A histidine on a short helix, lying where both antibody chains met the target, was the landmark of this site on a bacterial peptidase A2 domain-containing protein. The binder was an antibody Fv. Plausible as they may seem, all the structures and binding effects described here were computed, and none was measured.

Target sequence: MNLYIDKKNHPHIKLTVFLSSKPLIVDCYVDTGFSGGISLPADLHSHFKQDAYTIQDFEIGDGSTFSSDVYKIKVQYGQTSKYLTLIFTPSPDILVGIEFLTGFKFTLDLKNFKIQLE

Starting Fv: VH: EVQLVESGGGLVQPGGSLKLSCAASGFTFSDSAINWVRQAPGKGLEWVARIYFAAFAYDTYYADSVKDRFTISRDDSKNTAYLQMNNLKTEDTAVYYCARLVMRRGWKFDYWGQGTLVTVSS VL: QTVVTQEPSLTVSPGGTVTLTCGSSTGAVTTRNEINWVQQKPGQAPRGLIGSTSIRLSGTPARFSGSLLGGKAALTLSGVQPEDEAEYYCLLTYIDDAVFGGGTKLTVL

Predicted complex (target, then binder):
């Protein structure tokens, strides 16, 4: 299941990310309050060989902001590939934000427990 | 106390199959990657396979020497990882260890099981 | 095919200092390789000793230190004890595999 609603009613999407030449599949929490592309745990930072693209401020779902080094990463969903901004955080959670969703119709129906990305 | 206990080793003929288990206790199993590492008699350590956890979609990776013959899996409800070994060859004879990989604050292979012996012989 | 090279054997006197090295066929070893060191005493299971280049794992004596030296990973034992006689493996870690060195047999005489 590459797109599902978890037991706590949170939307998830499985994406392929390219930290190197080999793909890694990650299970992302879809966070419409995250303004960036993708957030990965800092645990993976050592295996990411690119230099930082820039430094940006980010807003997360509770309205707070932080500054982070920003990278670019290729991601794939189905046959679609995108380059997203990437940040590394101390959180173990993997987030995907508005930048990824842009260009898709994202539907989360918590009445019928239906999730679509088209 | 963190523990990893391997089981399921034994004597098997070439072409046979075995399923190894790695039972874990004393830590949050669902937050750790599990690796299988083997050691042939009188030889060094050889990495065999890794399974990640839910955040990484339970991704699996294998050494070339075992790819397409071995399958690593896990059941987080039982705190157990598995290694299904098919089409076994005499060169697969080894003690098989499971090892925990934690990635928080650096990648650490911090706890190892006692090992289980697999002997592939006619 | 990454080859990880270690000294096959080393000898040190009790109380002495010894440095084991770990090189890679693909280039200089860096912190990005997430180097681990594993100790294995005769007839025993392996034990994690050092992770992430320099982090002593639980139960690792302070006389063990990990570092990078001249493009290689290094394990230094200061004040070696007789119980340190063992085989020491270095391990280069990658997202999709891991590669052990051949091991160094440390003899304490």
């Amino acid at each position: 299941m590459n797109l599902y609603i978890d037991k706590k009613n949170h939307p998830h999407i499985k994406l392929t990310v390219f930290l190197s030449s080999k793909p890694l599949i990650v299970d992302c929490y879809v966070d419409t309050g995250f303004s960036g592309g993708i957030s990965l745990p800092a645990d993976l930072h050592s295996h990411f060989k690119q230099d930082a693209y820039t430094i940006q401020d980010f807003e997360i779902g509770d309205g707070s902001t932080f500054s982070s080094d920003v990278y670019k990463i290729k991601v794939q969903y189905g046959q679609t590939s995108k380059y997203l901004t990437l940040i590394f955080t101390p959180s173990p959670d993997i987030l995907v934000g508005i930048e990824f969703l842009t260009g898709f119709k994202f539907t989360l129906d918590l009445k019928n427990f239906k999730i679509q990305l088209e | 106390e963190v523990q990893l206990v391997e089981s399921g080793g034994g004597l098997v003929q070439p072409g046979g199959s075995l399923k190894l288990s790695c039972a874990a206790s004393g830590f949050t199993f669902s937050d750790s990657a599990i690796n299988w590492v083997r050691q042939a008699p009188g030889k060094g350590l050889e990495w065999v396979a890794r399974i990640y956890f839910a955040a990484f979609a339970y991704d699996t990776y294998y050494a070339d020497s075992v790819k397409d013959r071995f399958t690593i899996s896990r059941d987080d409800s039982k705190n157990t990882a598995y290694l299904q070994m098919n089409n076994l060859k005499t060169e697969d004879t080894a003690v098989y260890y499971c090892a925990r990989l934690v990635m928080r604050r650096g990648w650490k292979f911090d706890y190892w099981g006692q090992g289980t012996l697999v002997t592939v012989s006619s | 095919q990454t080859v990880v090279t270690q000294e096959p054997s080393l000898t040190v006197s009790p109380g002495g200092t010894v440095t084991l090295t770990c090189g890679s066929s693909t280039g200089a070893v860096t912190t990005r390789n997430e180097i681990n060191w594993v100790q294995q005493k005769p007839g025993q299971a392996p034990r994690g000793l050092i992770g992430s280049t320099s982090i002593r794992l639980s139960g690792t004596p302070a006389r063990f230190s990990g570092s990078l030296l001249g493009g290689k990973a290094a394990l230094t034992l200061s004040g070696v004890q007789p119980e340190d006689e063992a085989e020491y493996y270095c391990l280069l870690t990658y997202i999709d595999d891991a590669v052990f060195g051949g091991g160094t047999k440390l003899t304490v005489l």

Numbering ran sequentially along each chain, and binder residues are marked VH or VL. The histidine, target H47, initially lay against VH W107 and VL I95, while CDR-H2 followed the target strand from L24 to D27.

The first candidate carried VL D97G, replacing a CDR-L3 aspartate that had no lasting contact with the target. Per the model, the edit probably boosted affinity, and the candidate became the running best. Glycine made no steady contact either, so the contacts did not explain the gain.

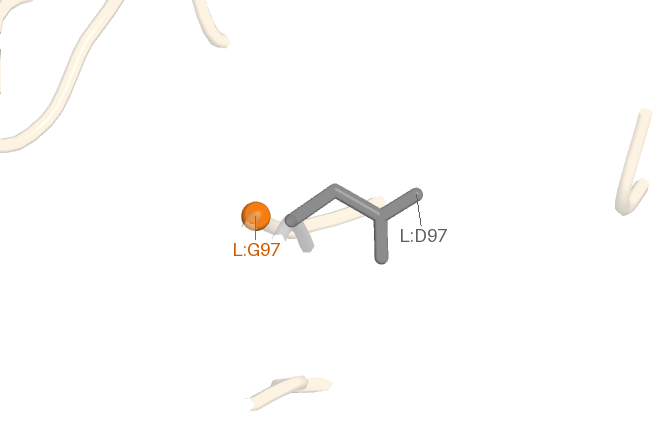
VL D97G is shown with the old side chain gray and the new residue orange; target residues, blue in close-ups, are too distant to appear. In every panel, a dashed line is a polar contact in that particular model; the description keeps to bonds found in a majority of the models.

VH A54K and VL Y94E came next. The CDR-H2 alanine had only grazed target D27, and the CDR-L3 tyrosine had grazed target H47. Predicted affinity improved over the running best, and both edits were kept. VH K54 hydrogen-bonded to target Y4 and formed a salt bridge with D27, while VL E94 paired with target K22. Complementary charges probably helped, though neither edit was tested alone.

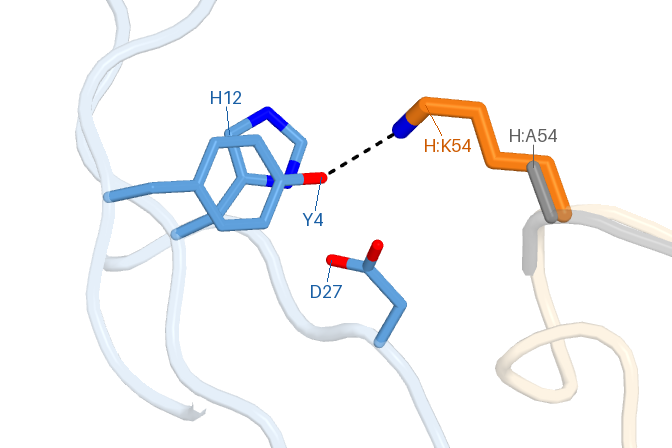
VH A54K is shown with target Y4, H12 and D27.

VH F56R/W107Y changed two aromatic residues. The CDR-H2 phenylalanine had rested on target L24, V26 and L44; the CDR-H3 tryptophan had leaned on target H47 and hydrogen-bonded to the D43 backbone. Against the running best, the pair was computed to be far worse and was dropped. No reliable complex emerged. Burying a charge among hydrophobic side chains may have been costly, as may losing the indole ring.

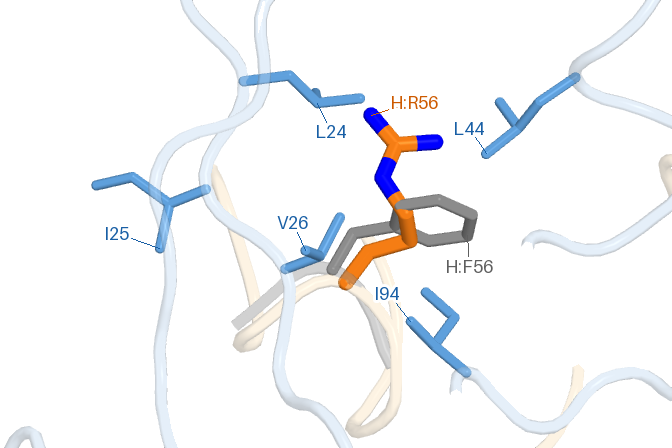
VH F56R is shown with target L24, V26, L44 and I94.

VH M103K replaced a CDR-H3 methionine that lay against target D43. According to the model, it probably lowered affinity greatly, so methionine stayed. The binder could not be placed with confidence. Although lysine might seem a natural partner for aspartate, this position apparently suited an uncharged side chain, perhaps because a charge there would have to shed water.

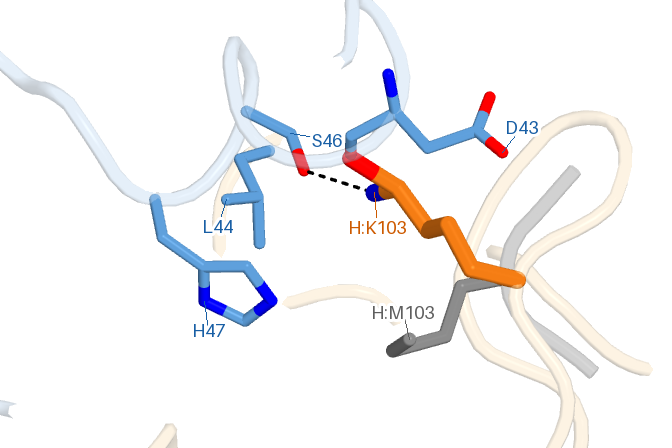
VH M103K is shown with target D43, L44, S46 and H47.

VL I95Y enlarged a CDR-L3 residue nestled against target L19, L24 and H47. Predicted affinity showed little departure from the running best, which stood. Tyrosine retained those contacts, reached target K22, and hydrogen-bonded to S20 and the K22 backbone. However, VH D59 and Y61 lost their bonds to the target backbone at I25 and P23, possibly cancelling the benefit.

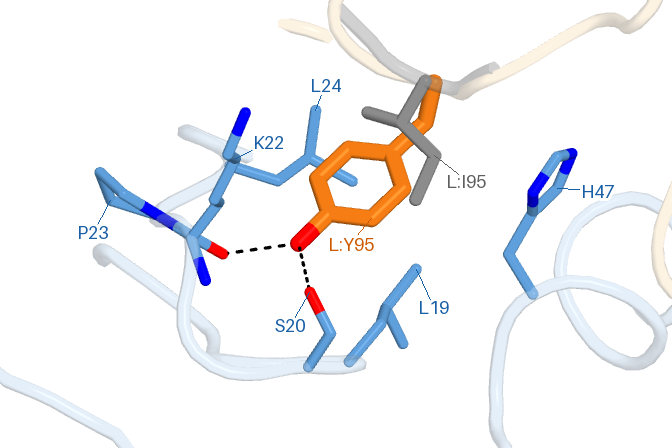
VL I95Y is shown with target L19, S20, K22, L24 and H47.

VH A55K was paired with VL R32G. The alanine had shared a backbone hydrogen bond with target D27; the CDR-L1 arginine had touched target S46 and bonded to the F48 backbone. Compared with the running best, the candidate was predicted to be worse and was set aside. Lysine kept the backbone bond, added one to target P92, and touched P92 and I94. Glycine merely brushed the target, and VH M103 lost contact with target D43. The losses along the helix plausibly outweighed the gains.

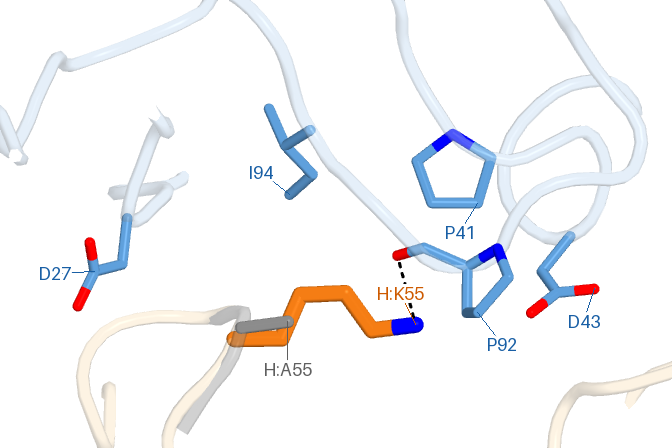
VH A55K is shown with target D27, P92 and I94.

VH W107I with VL R32G/I35P replaced the tryptophan at target D43 and H47, the arginine at target S46 and F48, and a CDR-L1 isoleucine without steady target contact. The model indicated a probable steep fall in affinity, and the edits were discarded. No dependable binding arrangement was found. Removing helix contacts could have been responsible, or proline could have distorted the loop.

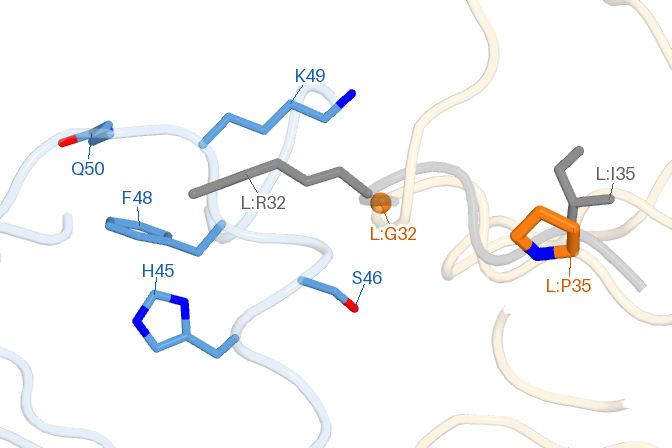
VL R32G/I35P is shown with target H45, S46, F48 and K49.

VH A55W/D59Y was combined with VL E94Y. The alanine had bonded to the backbone of target D27, the aspartate had touched target I25 and bonded to its backbone, and the glutamate had paired with target K22. Expected affinity declined sharply from the running best, which was retained. With no trustworthy complex to inspect, crowding along the strand and loss of the salt bridge remained conjectures.

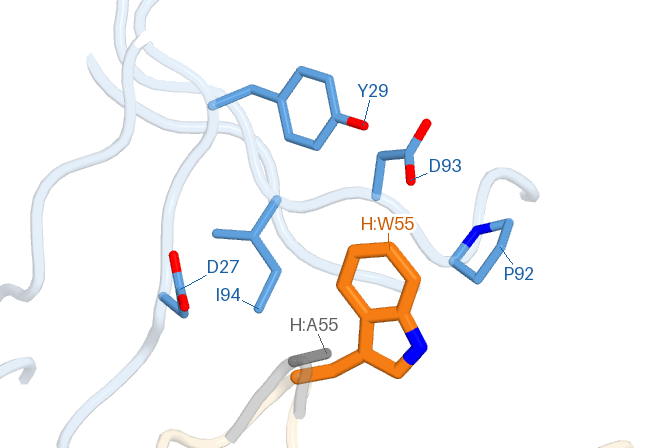
VH A55W is shown with target D27, Y29, P92 and I94.

VL R32G/E34Y/D96N altered the arginine at target S46 and F48, a CDR-L1 glutamate hydrogen-bonded to target S46, and a CDR-L3 aspartate salt-bridged to target K22. Beside the running best, the candidate was computed to be far worse and went no further. Its placement was uncertain. Removing several polar partners together was a likely cause, but no single edit could be blamed.

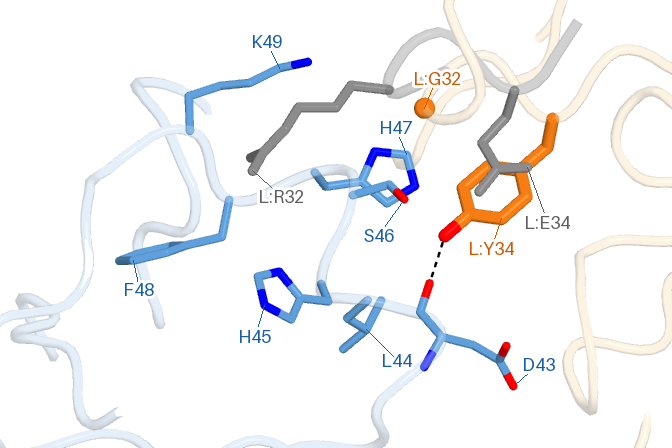
VL R32G/E34Y is shown with target D43, S46, H47 and F48.

VH A57N replaced a CDR-H2 alanine that sat against target K14 and I25. Per the model, it probably left affinity about the same, and alanine stayed. Asparagine preserved both contacts and added a hydrogen bond to target K14. That bond may simply have replaced bonds to water, yielding little net benefit.

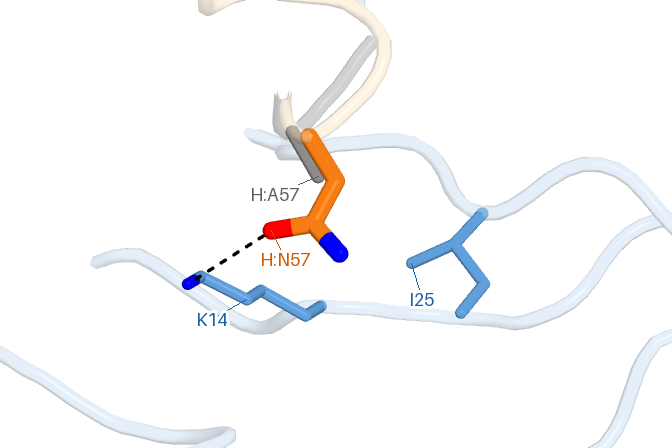
VH A57N is shown with target K14 and I25.

VH A55S/D59S/R104E changed the backbone partners of target D27 and I25, along with a CDR-H3 arginine that had salt-bridged to target D43 and bonded to the P90 backbone. Predicted affinity rose above that of the running best, and this candidate took its place. Both serines maintained the strand bonds, whereas the glutamate scarcely reached target D43. The VH G106 backbone gained a bond to target D43, and VH F56 exchanged target V26 for I94. The loops may have settled more favorably, but the contacts did not reveal which edit helped.

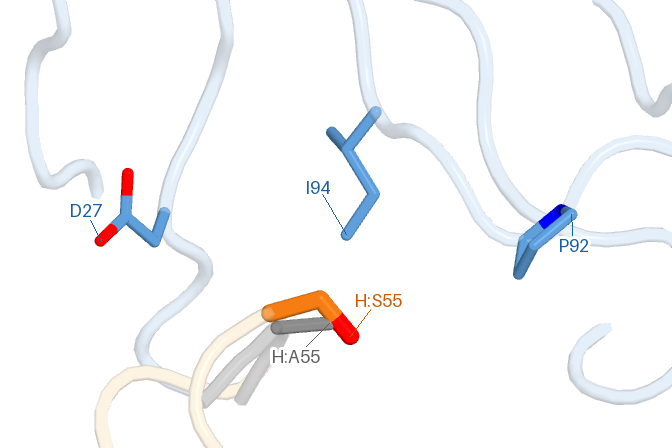
VH A55S is shown with target D27, P92 and I94.

VH S59M with VL E34Y/E94T replaced residues that had engaged the target at the I25 backbone, S46 and K22, respectively. Relative to the running best, the modelled result was far worse, and nothing was carried forward. No convincing bound structure was obtained. Methionine's side chain cannot donate serine's hydrogen bond, threonine lacks glutamate's charge, and tyrosine may have crowded the helix; any of these could have mattered.

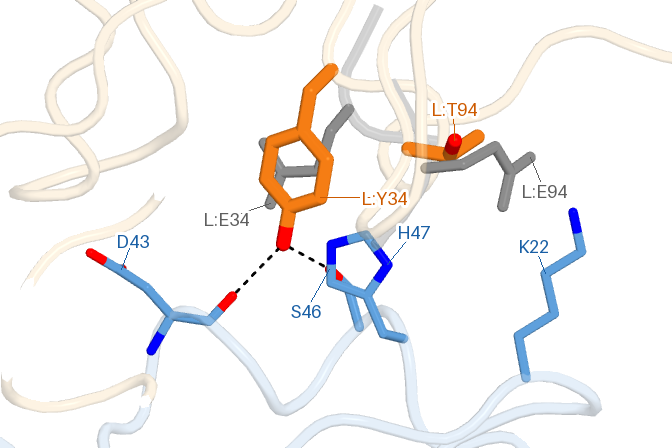
VL E34Y/E94T is shown with target K22, D43, S46 and H47.

VH A57F with VL E34W/D96W put aromatic rings in place of the alanine at target K14 and I25, the glutamate at target S46, and the aspartate at target K22. By the model's estimate, affinity probably dropped greatly, and the running best stood. The complex could not be modelled reliably. Excess bulk and lost polar pairing were both reasonable suspects.

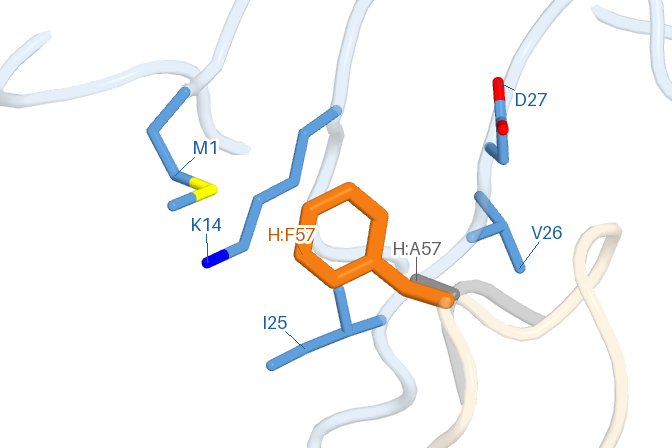
VH A57F is shown with target K14, I25, V26 and D27.

VL I55T/I95Y changed a CDR-L2 isoleucine with no persistent target contact and the isoleucine against target L19, L24 and H47. Computed affinity stayed level with the running best, so neither edit was adopted. Threonine remained out of steady contact. Tyrosine added packing on target K22 and hydrogen bonds with S20, K22 and H47, while VH F56, Y61 and W107 picked up target V26, L24 and L44, respectively. Why this fuller interface brought no predicted gain was unclear.

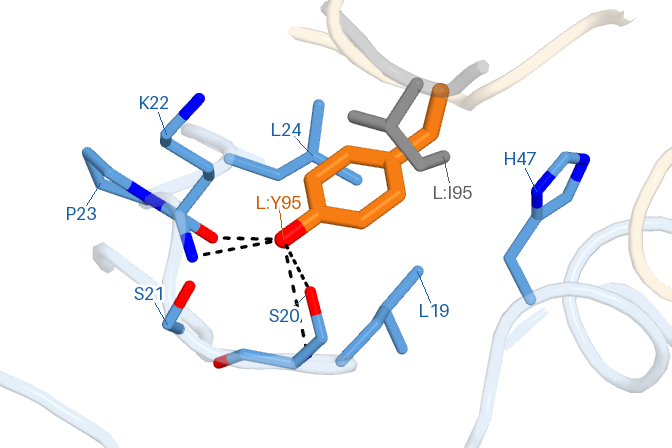
VL I95Y is shown with target L19, S20, K22, L24 and H47.

VH S55A/E104R was joined with VL I95Y. The serine had shared a backbone bond with target D27, the glutamate had skimmed target D43, and the isoleucine had touched target L19, L24 and H47. Against the running best, the combination was predicted to be better and was adopted. Alanine kept the backbone bond, and arginine regained its links to target D43 and P90, although VH G106 lost its bond. Tyrosine again bonded to target S20 and K22, and the extra packing by VH F56, Y61 and W107 reappeared. Since earlier candidates with this tyrosine had only tied, the restored VH residues probably contributed, alone or in concert with it.

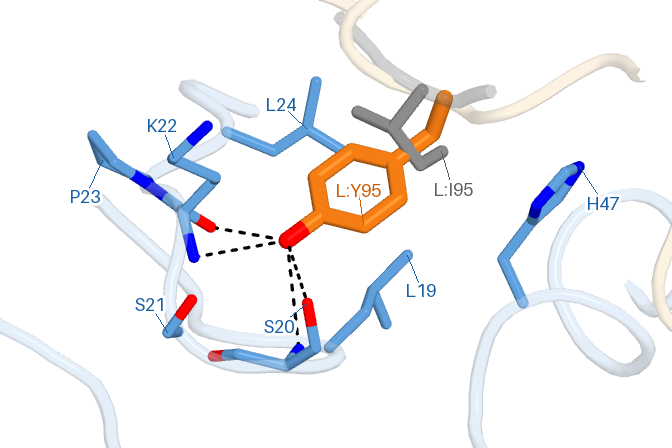
VL I95Y is shown with target L19 through L24 and H47.

VH A55K with VL R32G/Y95I replaced the alanine at target D27, the arginine at target S46 and F48, and the tyrosine spanning the target's S20 loop and H47. Predicted affinity declined from the running best, and the edits were rejected. Lysine again reached target P92 and I94, but glycine offered only a backbone bond to H47, and isoleucine gave up target S20 and K22. VH F56, S59 and Y61 also lost contacts with target I94, I25 and L24, suggesting a broadly loosened interface.

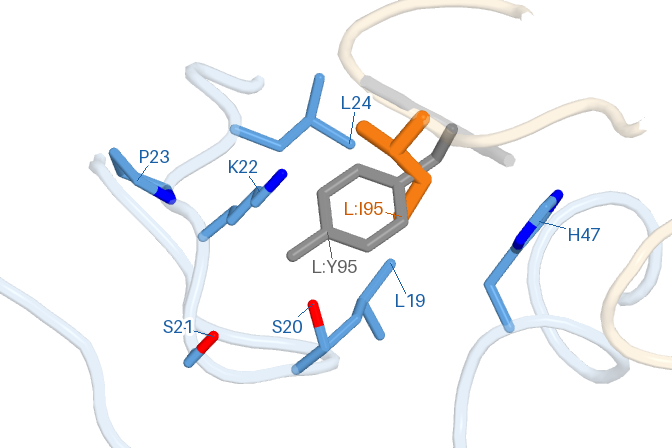
VL Y95I is shown with target L19, S20, K22, L24 and H47.

The overall best was the candidate produced by VH S55A/E104R with VL I95Y. It differed from the start by VH A54K/D59S and VL Y94E/I95Y/D97G, had a confidently modelled interface, and was predicted to bind far better.

Its sequence was: VH: EVQLVESGGGLVQPGGSLKLSCAASGFTFSDSAINWVRQAPGKGLEWVARIYFKAFAYSTYYADSVKDRFTISRDDSKNTAYLQMNNLKTEDTAVYYCARLVMRRGWKFDYWGQGTLVTVSS VL: QTVVTQEPSLTVSPGGTVTLTCGSSTGAVTTRNEINWVQQKPGQAPRGLIGSTSIRLSGTPARFSGSLLGGKAALTLSGVQPEDEAEYYCLLTEYDGAVFGGGTKLTVL

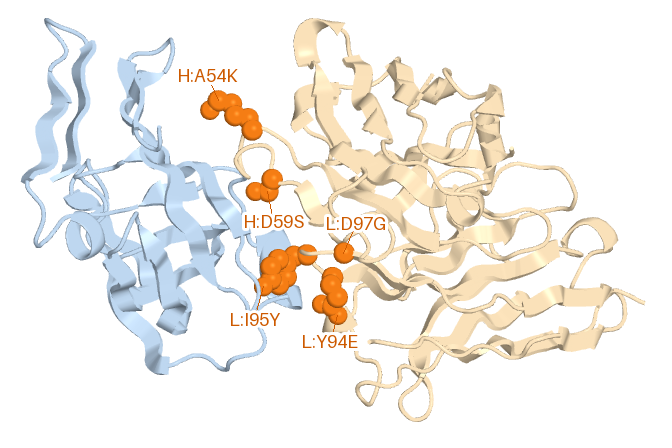
The whole final complex is shown with the target pale blue, the binder pale orange, and side chains differing from the start as orange spheres.

Along the target strand, the predictions favored a positive VH K54 near target D27 and Y4, small residues at VH 55 and 59 that preserved bonds to the target backbone, and alanine or asparagine at VH 57. Aromatic VH F56 covered the hydrophobic patch of target L24, V26, L44 and I94, with framework VH Y61 bonding to target P23 nearby. At the helix, they favored uncharged VH M103, aromatic VH W107, and polar VL R32 and E34 around target S46. VH R104 paired with target D43, although one improved candidate did without it. At the target's K22 loop, they favored acidic VL 94 and 96, though only VL D96 showed a salt bridge in the final model, and tyrosine or isoleucine at VL 95.

The predictions most clearly disfavored lysine at VH 103. They also went against combinations containing a charge at VH 56, a smaller residue at VH 107, bulky residues at VH 55, 57 or 59, glycine at VL 32, aromatics at VL 34, or neutral replacements for the acids facing target K22. Across this site, added contacts alone were a poor guide to predicted affinity, and the favored designs engaged the strand, helix and loop together.